# Fitting an antibody to the mixed surface of VacJ

How do you cover a greasy patch without stranding the charges next to it? That is the problem at this site on VacJ from Marinilabiliales, where aromatic and aliphatic side chains sit among acids and a lysine. Burying the former usually pays, while burying a charge without a partner usually costs.

The target, possibly one domain of the protein: MLNTINRDALIIIPKQPLLDWVNYIYPEAPVTMESLGKHDHGNVYLIPETDHPDDALNYLRKNMELYFETELFDWCTDDKLWPKPLTWELFERWFDYSIQSVVVDMAKGPIMKDEY

The starting antibody Fv: VH: EVQLVESGGGLVQPGGSLRLSCAASGFTLKNYHIHWVRQAPGKGLEWVAYILSRTGVTSYADSVKGRFTISADTSKNTAYLQMNSLRAEDTAVYYCARGLPTTNGGRPRYHAFDFAYWGQGTLVTVSS VL: DIQMTQSPSSLSASVGDRVTITCRASQSISNALAWYQQKPGKAPKLLIYSASILQSGVPSRFSGSRSGTDFTLTISSLQPEDFATYYCQQAYKTPTTFGQGTKVEIK

Here is the predicted structure of the unmutated complex.
């Protein structure tokens, strides 16, 4: 174990309701849970490190709209097509998530951040 | 091959009306955002409206709300822009345009506002 | 509405020069910025989307970058066919909006 970092890893994975929505708005390229693939079917977000697991979940709940919007924009850039309102109940129906408190940087060299 | 062909431009007096057409080929129009973007002579680009026929969702720029109506006839694979109460500032070349499907980490991503495909444009002149 | 401020409004350069055009958004638009090239009498052509991704068929001398709300189009070695007007566009939300354009003239 070379280096831990001062971040938690938030992992967000689509569930069937999100895929149903994507397939409704863009039927030309339908997706299934299987078509997402075995190894790369979720996004990883580095979030501020917290001391307690309850604090990590509270962080997500407090910032839920940001992450929900980021996920929706990743699939469709037209926010008039997004579900409304964006609630915690809807988020939990559309996504699985996990928060990992130990993140180890196994690569040599510094982490690079590119702004898009 | 994706193509968009505009028609229906011409000379009209202030307060008049015109209907523009955007004939699409090489894709099913109802499944994509179809936009109108205009350019006044010697000026920049201004987005006007879009329709996503499959859902019925439309959106308009404030400068045209209440005067312009975007629609589509999916059986003809054609979108329309009905322009009423025309003003001199509506004088422009009108383009229709379509978004870009791409991938993001192996997942499809629909870029509704990245205009990868454009028609040739049709000129609308509003003049006394 | 999101205002896109583009600079310069025009520039003159020689073949082989490195050309840089900038665009600033009035608020955060994430990476949702596109660049277009337009030649007289023609429709715009998409060059770059998502701030830095080159559209298929666009020469590699074109590149895009982002720093916060500041976006840059770079032509690394200007060619005679690059004489055109260039527009940025925020593709983040409706109404989608364009910069006022930059006319690039070859000396």
């Amino acid at each position: 174990m070379l280096n831990t970092i001062n971040r938690d890893a938030l992992i967000i994975i689509p569930k069937q309701p999100l895929l149903d929505w994507v397939n409704y708005i863009y039927p030309e390229a339908p997706v299934t849970m299987e078509s997402l693939g075995k190894h790369d079917h979720g996004n990883v977000y580095l979030i501020p490190e917290t001391d307690h697991p309850d604090d990590a979940l509270n962080y997500l709940r407090k910032n839920m709209e940001l992450y929900f919007e980021t996920e929706l924009f990743d699939w469709c850039t037209d926010d008039k097509l997004w579900p409304k309102p964006l609630t915690w109940e809807l988020f939990e129906r559309w996504f699985d998530y996990s928060i990992q408190s130990v993140v180890v940087d196994m690569a040599k060299g510094p982490i690079m951040k590119d702004e898009y | 091959e994706v193509q968009l062909v505009e028609s229906g431009g011409g000379l009209v007096q202030p307060g008049g009306s015109l209907r523009l057409s955007c004939a699409a080929s090489g894709f099913t129009l109802k499944n994509y955002h179809i936009h109108w973007v205009r350019q006044a002579p010697g000026k920049g680009l201004e987005w006007v409206a879009y329709i996503l026929s499959r859902t019925g969702v439309t959106s308009y720029a404030d400068s045209v709300k209440g005067r312009f109506t975007i629609s589509a006839d999916t059986s003809k694979n054609t979108a329309y822009l009905q322009m009423n109460s025309l003003r001199a500032e509506d004088t422009a070349v009108y383009y229709c345009a379509r978004g870009l499907p791409t991938t993001n980490g192996g997942r499809p991503r629909y870029h509704a506002f990245d205009f990868a495909y454009w028609g040739q444009g049709t000129l609308v002149t509003v003049s006394s | 509405d999101i205002q896109m401020t583009q600079s310069p409004s025009s520039l003159s350069a020689s073949v082989g020069d490195r050309v840089t055009i900038t665009c600033r958004a009035s608020q955060s638009i994430s990476n949702a910025l596109a660049w277009y090239q337009q030649k007289p009498g023609k429709a715009p052509k998409l060059l770059i989307y998502s701030a830095s991704i080159l559209q298929s068929g666009v020469p590699s001398r074109f590149s895009g970058s982002r720093s916060g709300t500041d976006f840059t189009l770079t032509i690394s070695s200007l060619q005679p066919e690059d004489f055109a007007t260039y527009y940025c566009q925020q593709a983040y939300k409706t109404p989608t909006t364009f910069g006022q354009g930059t006319k690039v003239e070859i000396k």

Every structure and binding outcome here is computed, and none has been measured. Numbering runs sequentially along each chain rather than following an antibody scheme. Antibody residues are marked heavy or light, and unmarked residues belong to the target.

Each trial makes a pair of script-chosen swaps in the baseline, the best design so far, so neither swap can claim an outcome alone.

## The CDR1 loops and their neighbors

Trial 1 makes heavy N31V/light S30V and is expected to be a weaker binder than the starting design. Heavy N31 rests against P27 and E28 and hydrogen-bonds to the latter, while light S30 only grazes Y116. The variant has no reliable predicted pose, so its contacts are unknown. Valine's side chain cannot hydrogen-bond to E28, which may be part of the cost.

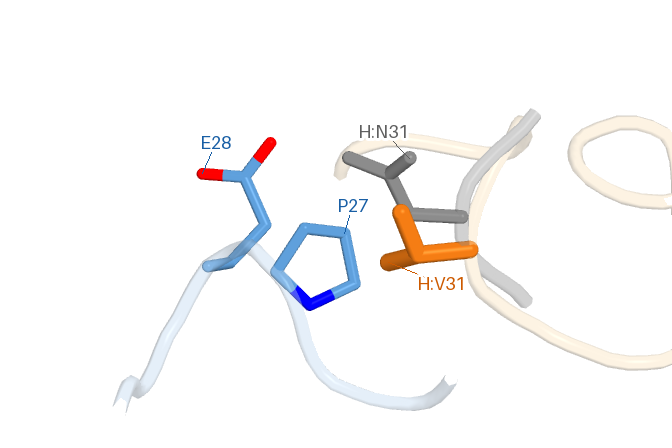
Heavy N31V beside P27 and E28, with the old side chain in gray, the new one in orange and target residues in blue. Each close-up shows one of several predicted models, with close polar atoms joined by dashes; only those that persist from model to model count as bonds in the text.

With heavy Y32T/Y110R, trial 2 is also expected to bind more weakly. Both tyrosines lie against Y26. Heavy Y32 also touches E28, and heavy Y110 pairs its backbone with those of W75 and T77. No dependable complex emerges, perhaps because a short threonine and a charged arginine cover Y26 poorly.

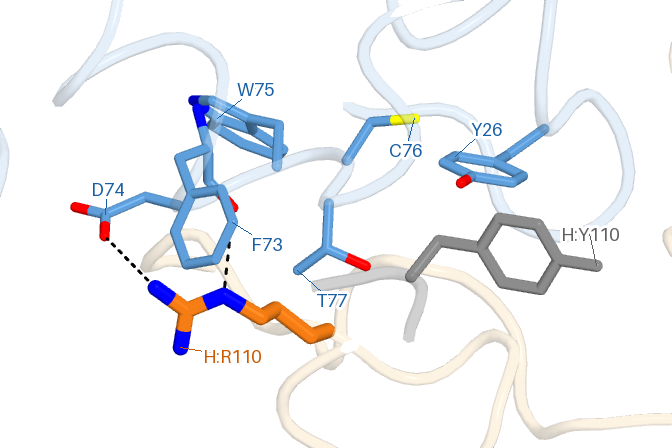
Heavy Y110R with Y26 and the target stretch from F73 to T77.

Trial 3, light Y92H/T94Y, gives another predicted weaker binder. Light Y92 leans on F73, and light T94 just reaches K80. The variant's placement is uncertain, but histidine plausibly offers F73 less nonpolar surface than tyrosine does.

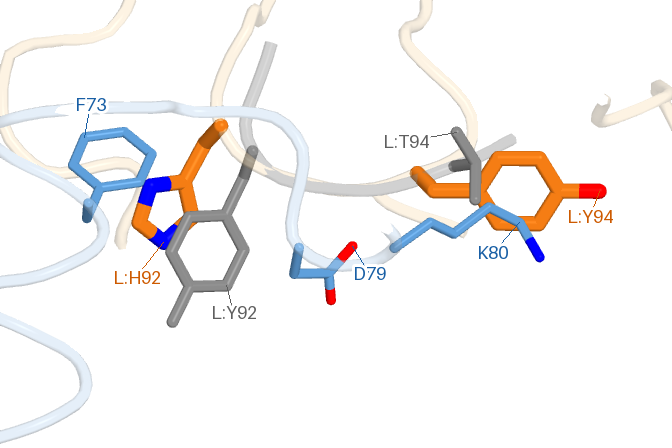
Light Y92H/T94Y near F73, D79 and K80.

## CDR-H2, CDR-H3 and the light-chain edge

Heavy T55V/R107H, in trial 4, is expected to bind about as well as the baseline. Heavy V55 touches Y24 just as the similarly shaped threonine does. Heavy H107 stays against W75 but gives up arginine's contact with L36, hydrogen bond to N43 and salt bridge to D74. Heavy N31 also slips off P27, and heavy P101 off Y26. With so little net effect, that salt bridge looks dispensable. The baseline is kept.

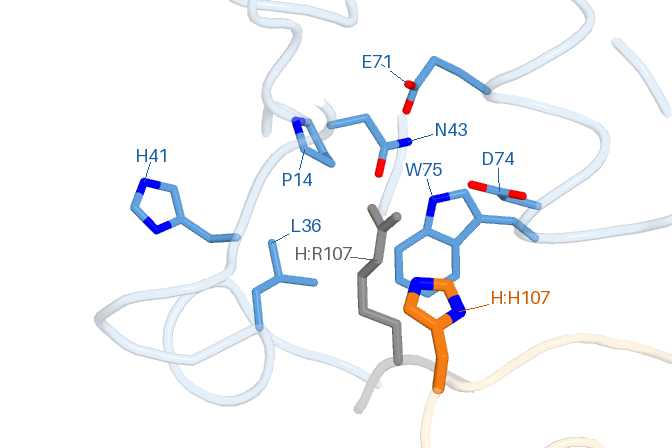
Heavy R107H among L36, N43, D74 and W75.

For trial 5, heavy Y110S/H111K, the expectation is weaker binding. Heavy Y110 covers Y26, whereas heavy H111 hardly meets T77. The variant cannot be placed with confidence. Serine could in principle keep the backbone hydrogen bonds, so lost side-chain packing or the added lysine may be responsible.

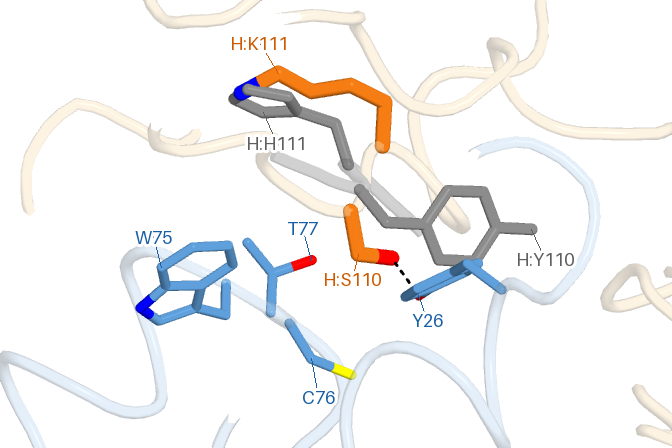
Heavy Y110S/H111K alongside Y26, W75, C76 and T77.

Trial 6 introduces heavy Y50R/R54Y and is expected to be a weaker binder. Heavy Y50 hydrogen-bonds to D78, while heavy R54 bonds to the backbone of Y24 and lies against P27. Arginine near an aspartate sounds attractive, yet no credible pose results. Geometry may matter more here than opposite charge.

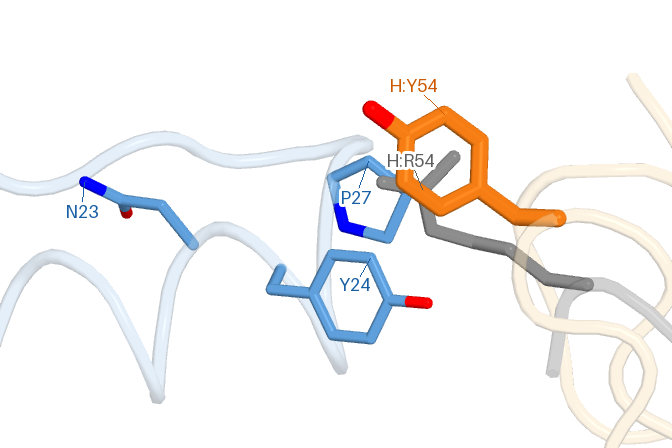
Heavy R54Y next to N23, Y24 and P27.

Predicted binding also weakens in trial 7, heavy L52I/Y110L. In the baseline, heavy L52 meets L81 and heavy Y110 meets Y26. Both replacements are hydrophobic, but the complex is no longer well defined. The contacts do not explain why, though side-chain shape is a candidate.

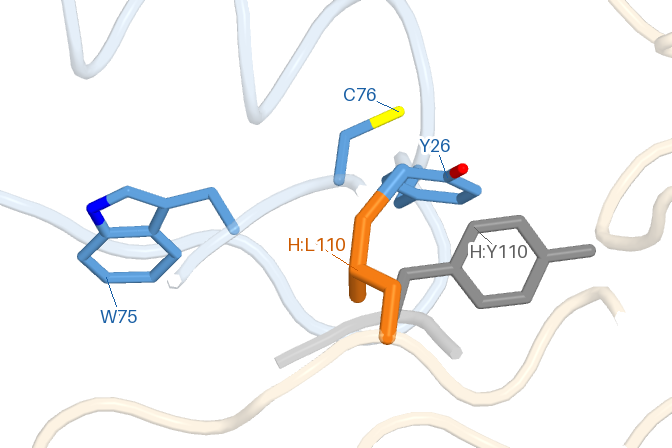
Heavy Y110L facing Y26, W75 and C76.

Trial 8 combines heavy L52H/light T94D and is expected to be a stronger binder. Heavy H52 preserves leucine's contact with L81, adds packing against I25 and hydrogen-bonds to the I25 backbone. Light D94 turns a glancing contact with K80 into a salt bridge. Elsewhere, the heavy R54 backbone bonds to Y24, and heavy Y110 reaches C76. Each swap gives a polar group on the target a partner, which probably explains the gain. Both enter the baseline.

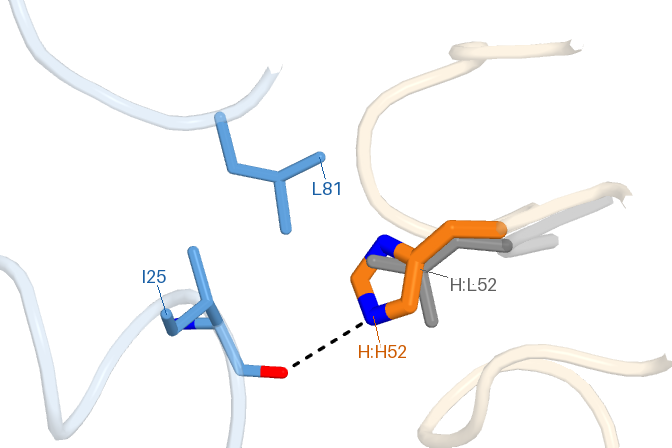
Heavy L52H with I25 and L81.

## Along CDR-H3

Heavy T103P/N104Y makes trial 9 a much weaker binder in the prediction. Heavy T103 has no consistent target contact, and heavy N104 now only brushes D74, so contacts say little about why the pose becomes unreliable. Proline restricts the backbone and may distort the loop.

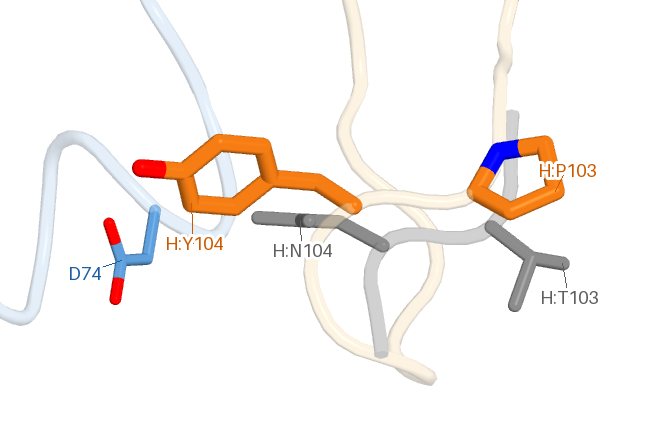
Heavy T103P/N104Y in the vicinity of D74.

Trial 10, heavy R107Y/light A91S, is likewise expected to bind far more weakly. Heavy R107 engages L36, N43, D74 and W75, while light A91 sits at the fringe of F73 and T77. The model finds no convincing arrangement. Since histidine was tolerated at heavy 107, losing the charge is an unlikely full explanation. Tyrosine's bulk or the new serine could be at fault.

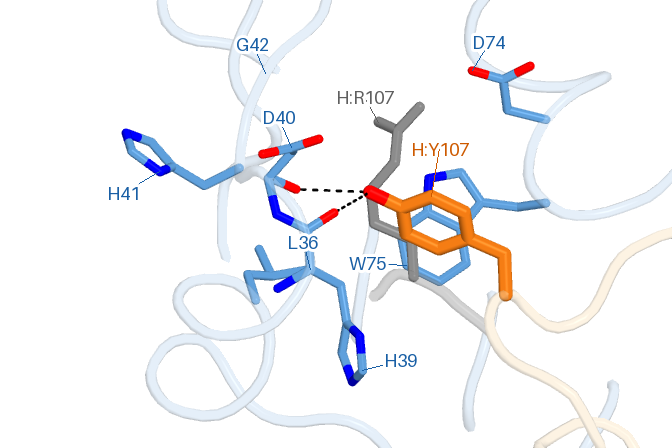
Heavy R107Y surrounded by L36, H41, D74 and W75.

Trial 11 brings heavy Y110I/light A32Q and is expected to be a stronger binder. Heavy I110 keeps the contacts with Y26 and C76 and the backbone bonds to W75 and T77, and it adds I25. Light Q32 touches F73, as alanine does. Heavy R54 also settles against I25, and heavy P108 against Y26.

Isoleucine branches close to the backbone, which may suit this spot better than arginine, serine or even leucine, although each came with a different partner swap. The baseline takes on both changes.

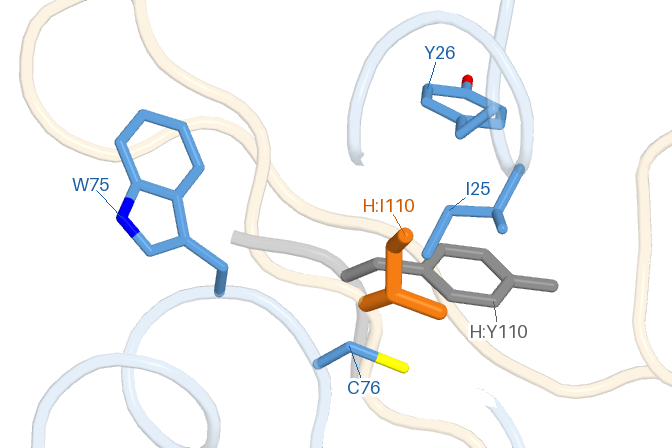
Heavy Y110I against I25, Y26, W75 and C76.

## Around the target's Y26 and D78

A far weaker binder is expected from trial 12, heavy T28I/Y50V. Heavy T28 only skims E28, but heavy Y50 hydrogen-bonds to D78. The variant has no trustworthy pose. Valine cannot supply that bond, and taken with the earlier arginine, this suggests that D78 favors tyrosine's particular reach and hydroxyl.

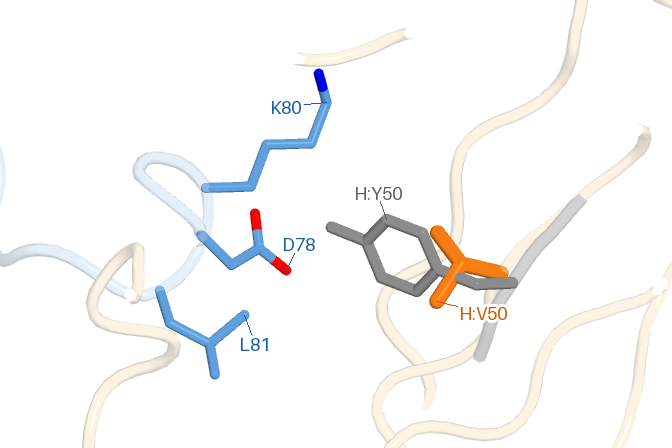
Heavy Y50V near D78, K80 and L81, with the variant overlaid on the earlier design's pose.

Trial 13, heavy P101V/R109I, is expected to be a much stronger binder. Heavy V101 lies against Y26, as proline does. Heavy I109 gives up arginine's packing and hydrogen bond to the D74 backbone, and only grazes D74 and W75. Heavy Y32 gains a hydrogen bond to Y26, and heavy P108 exchanges W75 for A29. Heavy R107 loses its salt bridge to D74.

These contacts do not account for so large a gain. Removing a proline and a long charged side chain may let the loop sit more comfortably. Both swaps are carried forward.

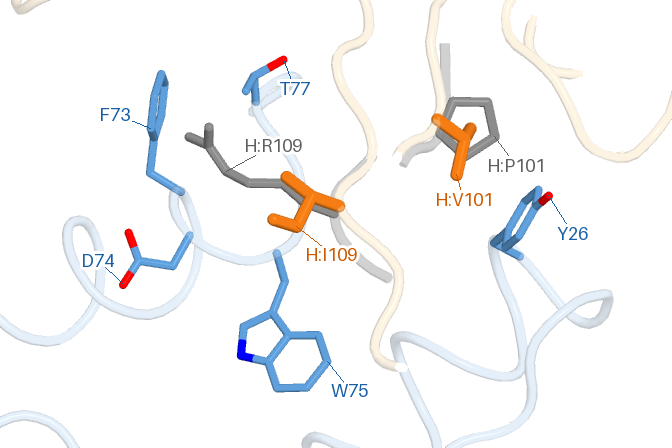
Heavy P101V/R109I with Y26, F73, D74, W75 and T77.

In trial 14, heavy H33R/T58Y is expected to bind much more weakly. Heavy R33 still touches D78, but it loses histidine's hydrogen bond and forms no salt bridge. Heavy Y58 remains as marginal to K80 as threonine is. Although heavy A112 gains packing on T77, heavy T55 leaves I25, heavy P108 leaves A29, and heavy I110 loses a backbone bond to T77. The larger side chains may be nudging the interface out of register.

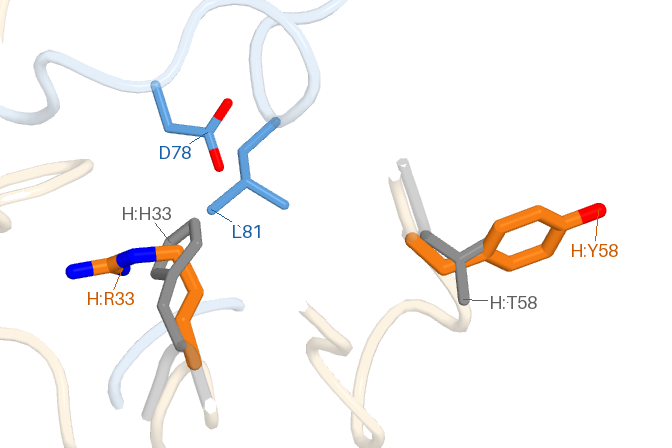
Heavy H33R/T58Y beside D78 and L81.

Trial 15, heavy H52L/I110Y, restores two starting residues and is expected to be a far weaker binder. Heavy H52 and heavy I110 both pack against I25, and the histidine also bonds to its backbone. Without them the pose is uncertain. This suggests that at least one matters in its own right, without showing which.

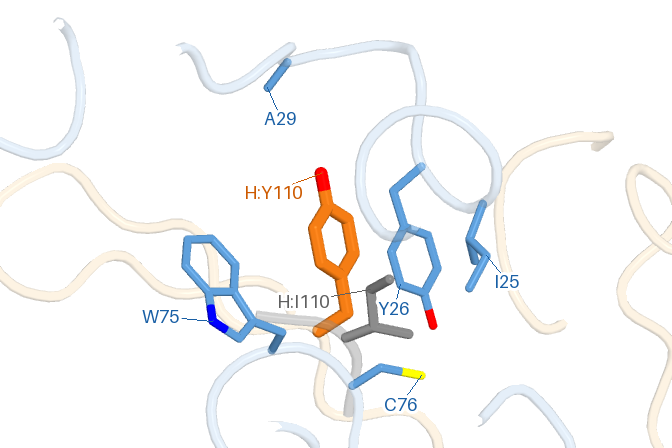
Heavy I110Y near I25, Y26, A29, W75 and C76.

## What VacJ wants from a binder

The best design comes from trial 13 and carries heavy L52H/P101V/R109I/Y110I with light A32Q/T94D. Its interface is confidently modelled, and it is expected to be a much stronger binder than the start.

Its sequence: VH: EVQLVESGGGLVQPGGSLRLSCAASGFTLKNYHIHWVRQAPGKGLEWVAYIHSRTGVTSYADSVKGRFTISADTSKNTAYLQMNSLRAEDTAVYYCARGLVTTNGGRPIIHAFDFAYWGQGTLVTVSS VL: DIQMTQSPSSLSASVGDRVTITCRASQSISNQLAWYQQKPGKAPKLLIYSASILQSGVPSRFSGSRSGTDFTLTISSLQPEDFATYYCQQAYKDPTTFGQGTKVEIK

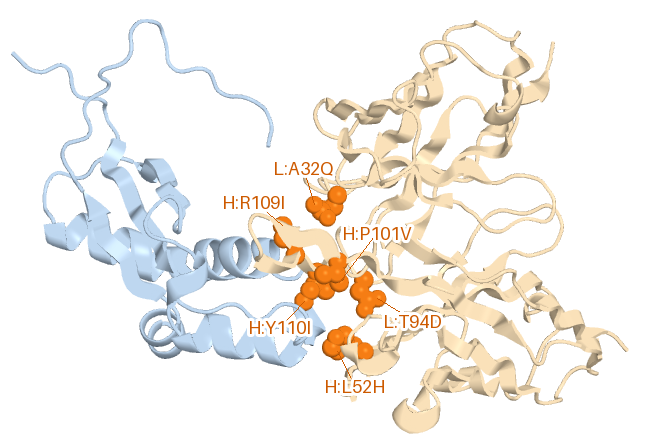
The final complex, with the target in pale blue, the binder in pale orange and side chains that differ from the start as orange spheres.

The predictions favor close packing over I25 and Y26. Isoleucine at heavy 110 touches both while its backbone pairs with W75 and T77, and heavy Y32, V101 and P108 surround Y26. Histidine at heavy 52 spans I25 and L81 and adds a hydrogen bond. On the light chain, Y92 and Q32 cover F73.

For the charged residues, the predictions favor well-placed partners: heavy H33 and Y50 for D78, heavy N31 and Y32 for E28, and light D94 for K80. Light R66, never varied, pairs with E115. D74 appears not to need a salt bridge.

They disfavor designs that put arginine beside D78, remove the tyrosine at heavy 50, or bring proline and tyrosine into heavy 103 and 104. Because swaps come in pairs, these lessons are inferences, but they point to matching shape and hydrogen-bond geometry before adding positive charge to this acidic surface.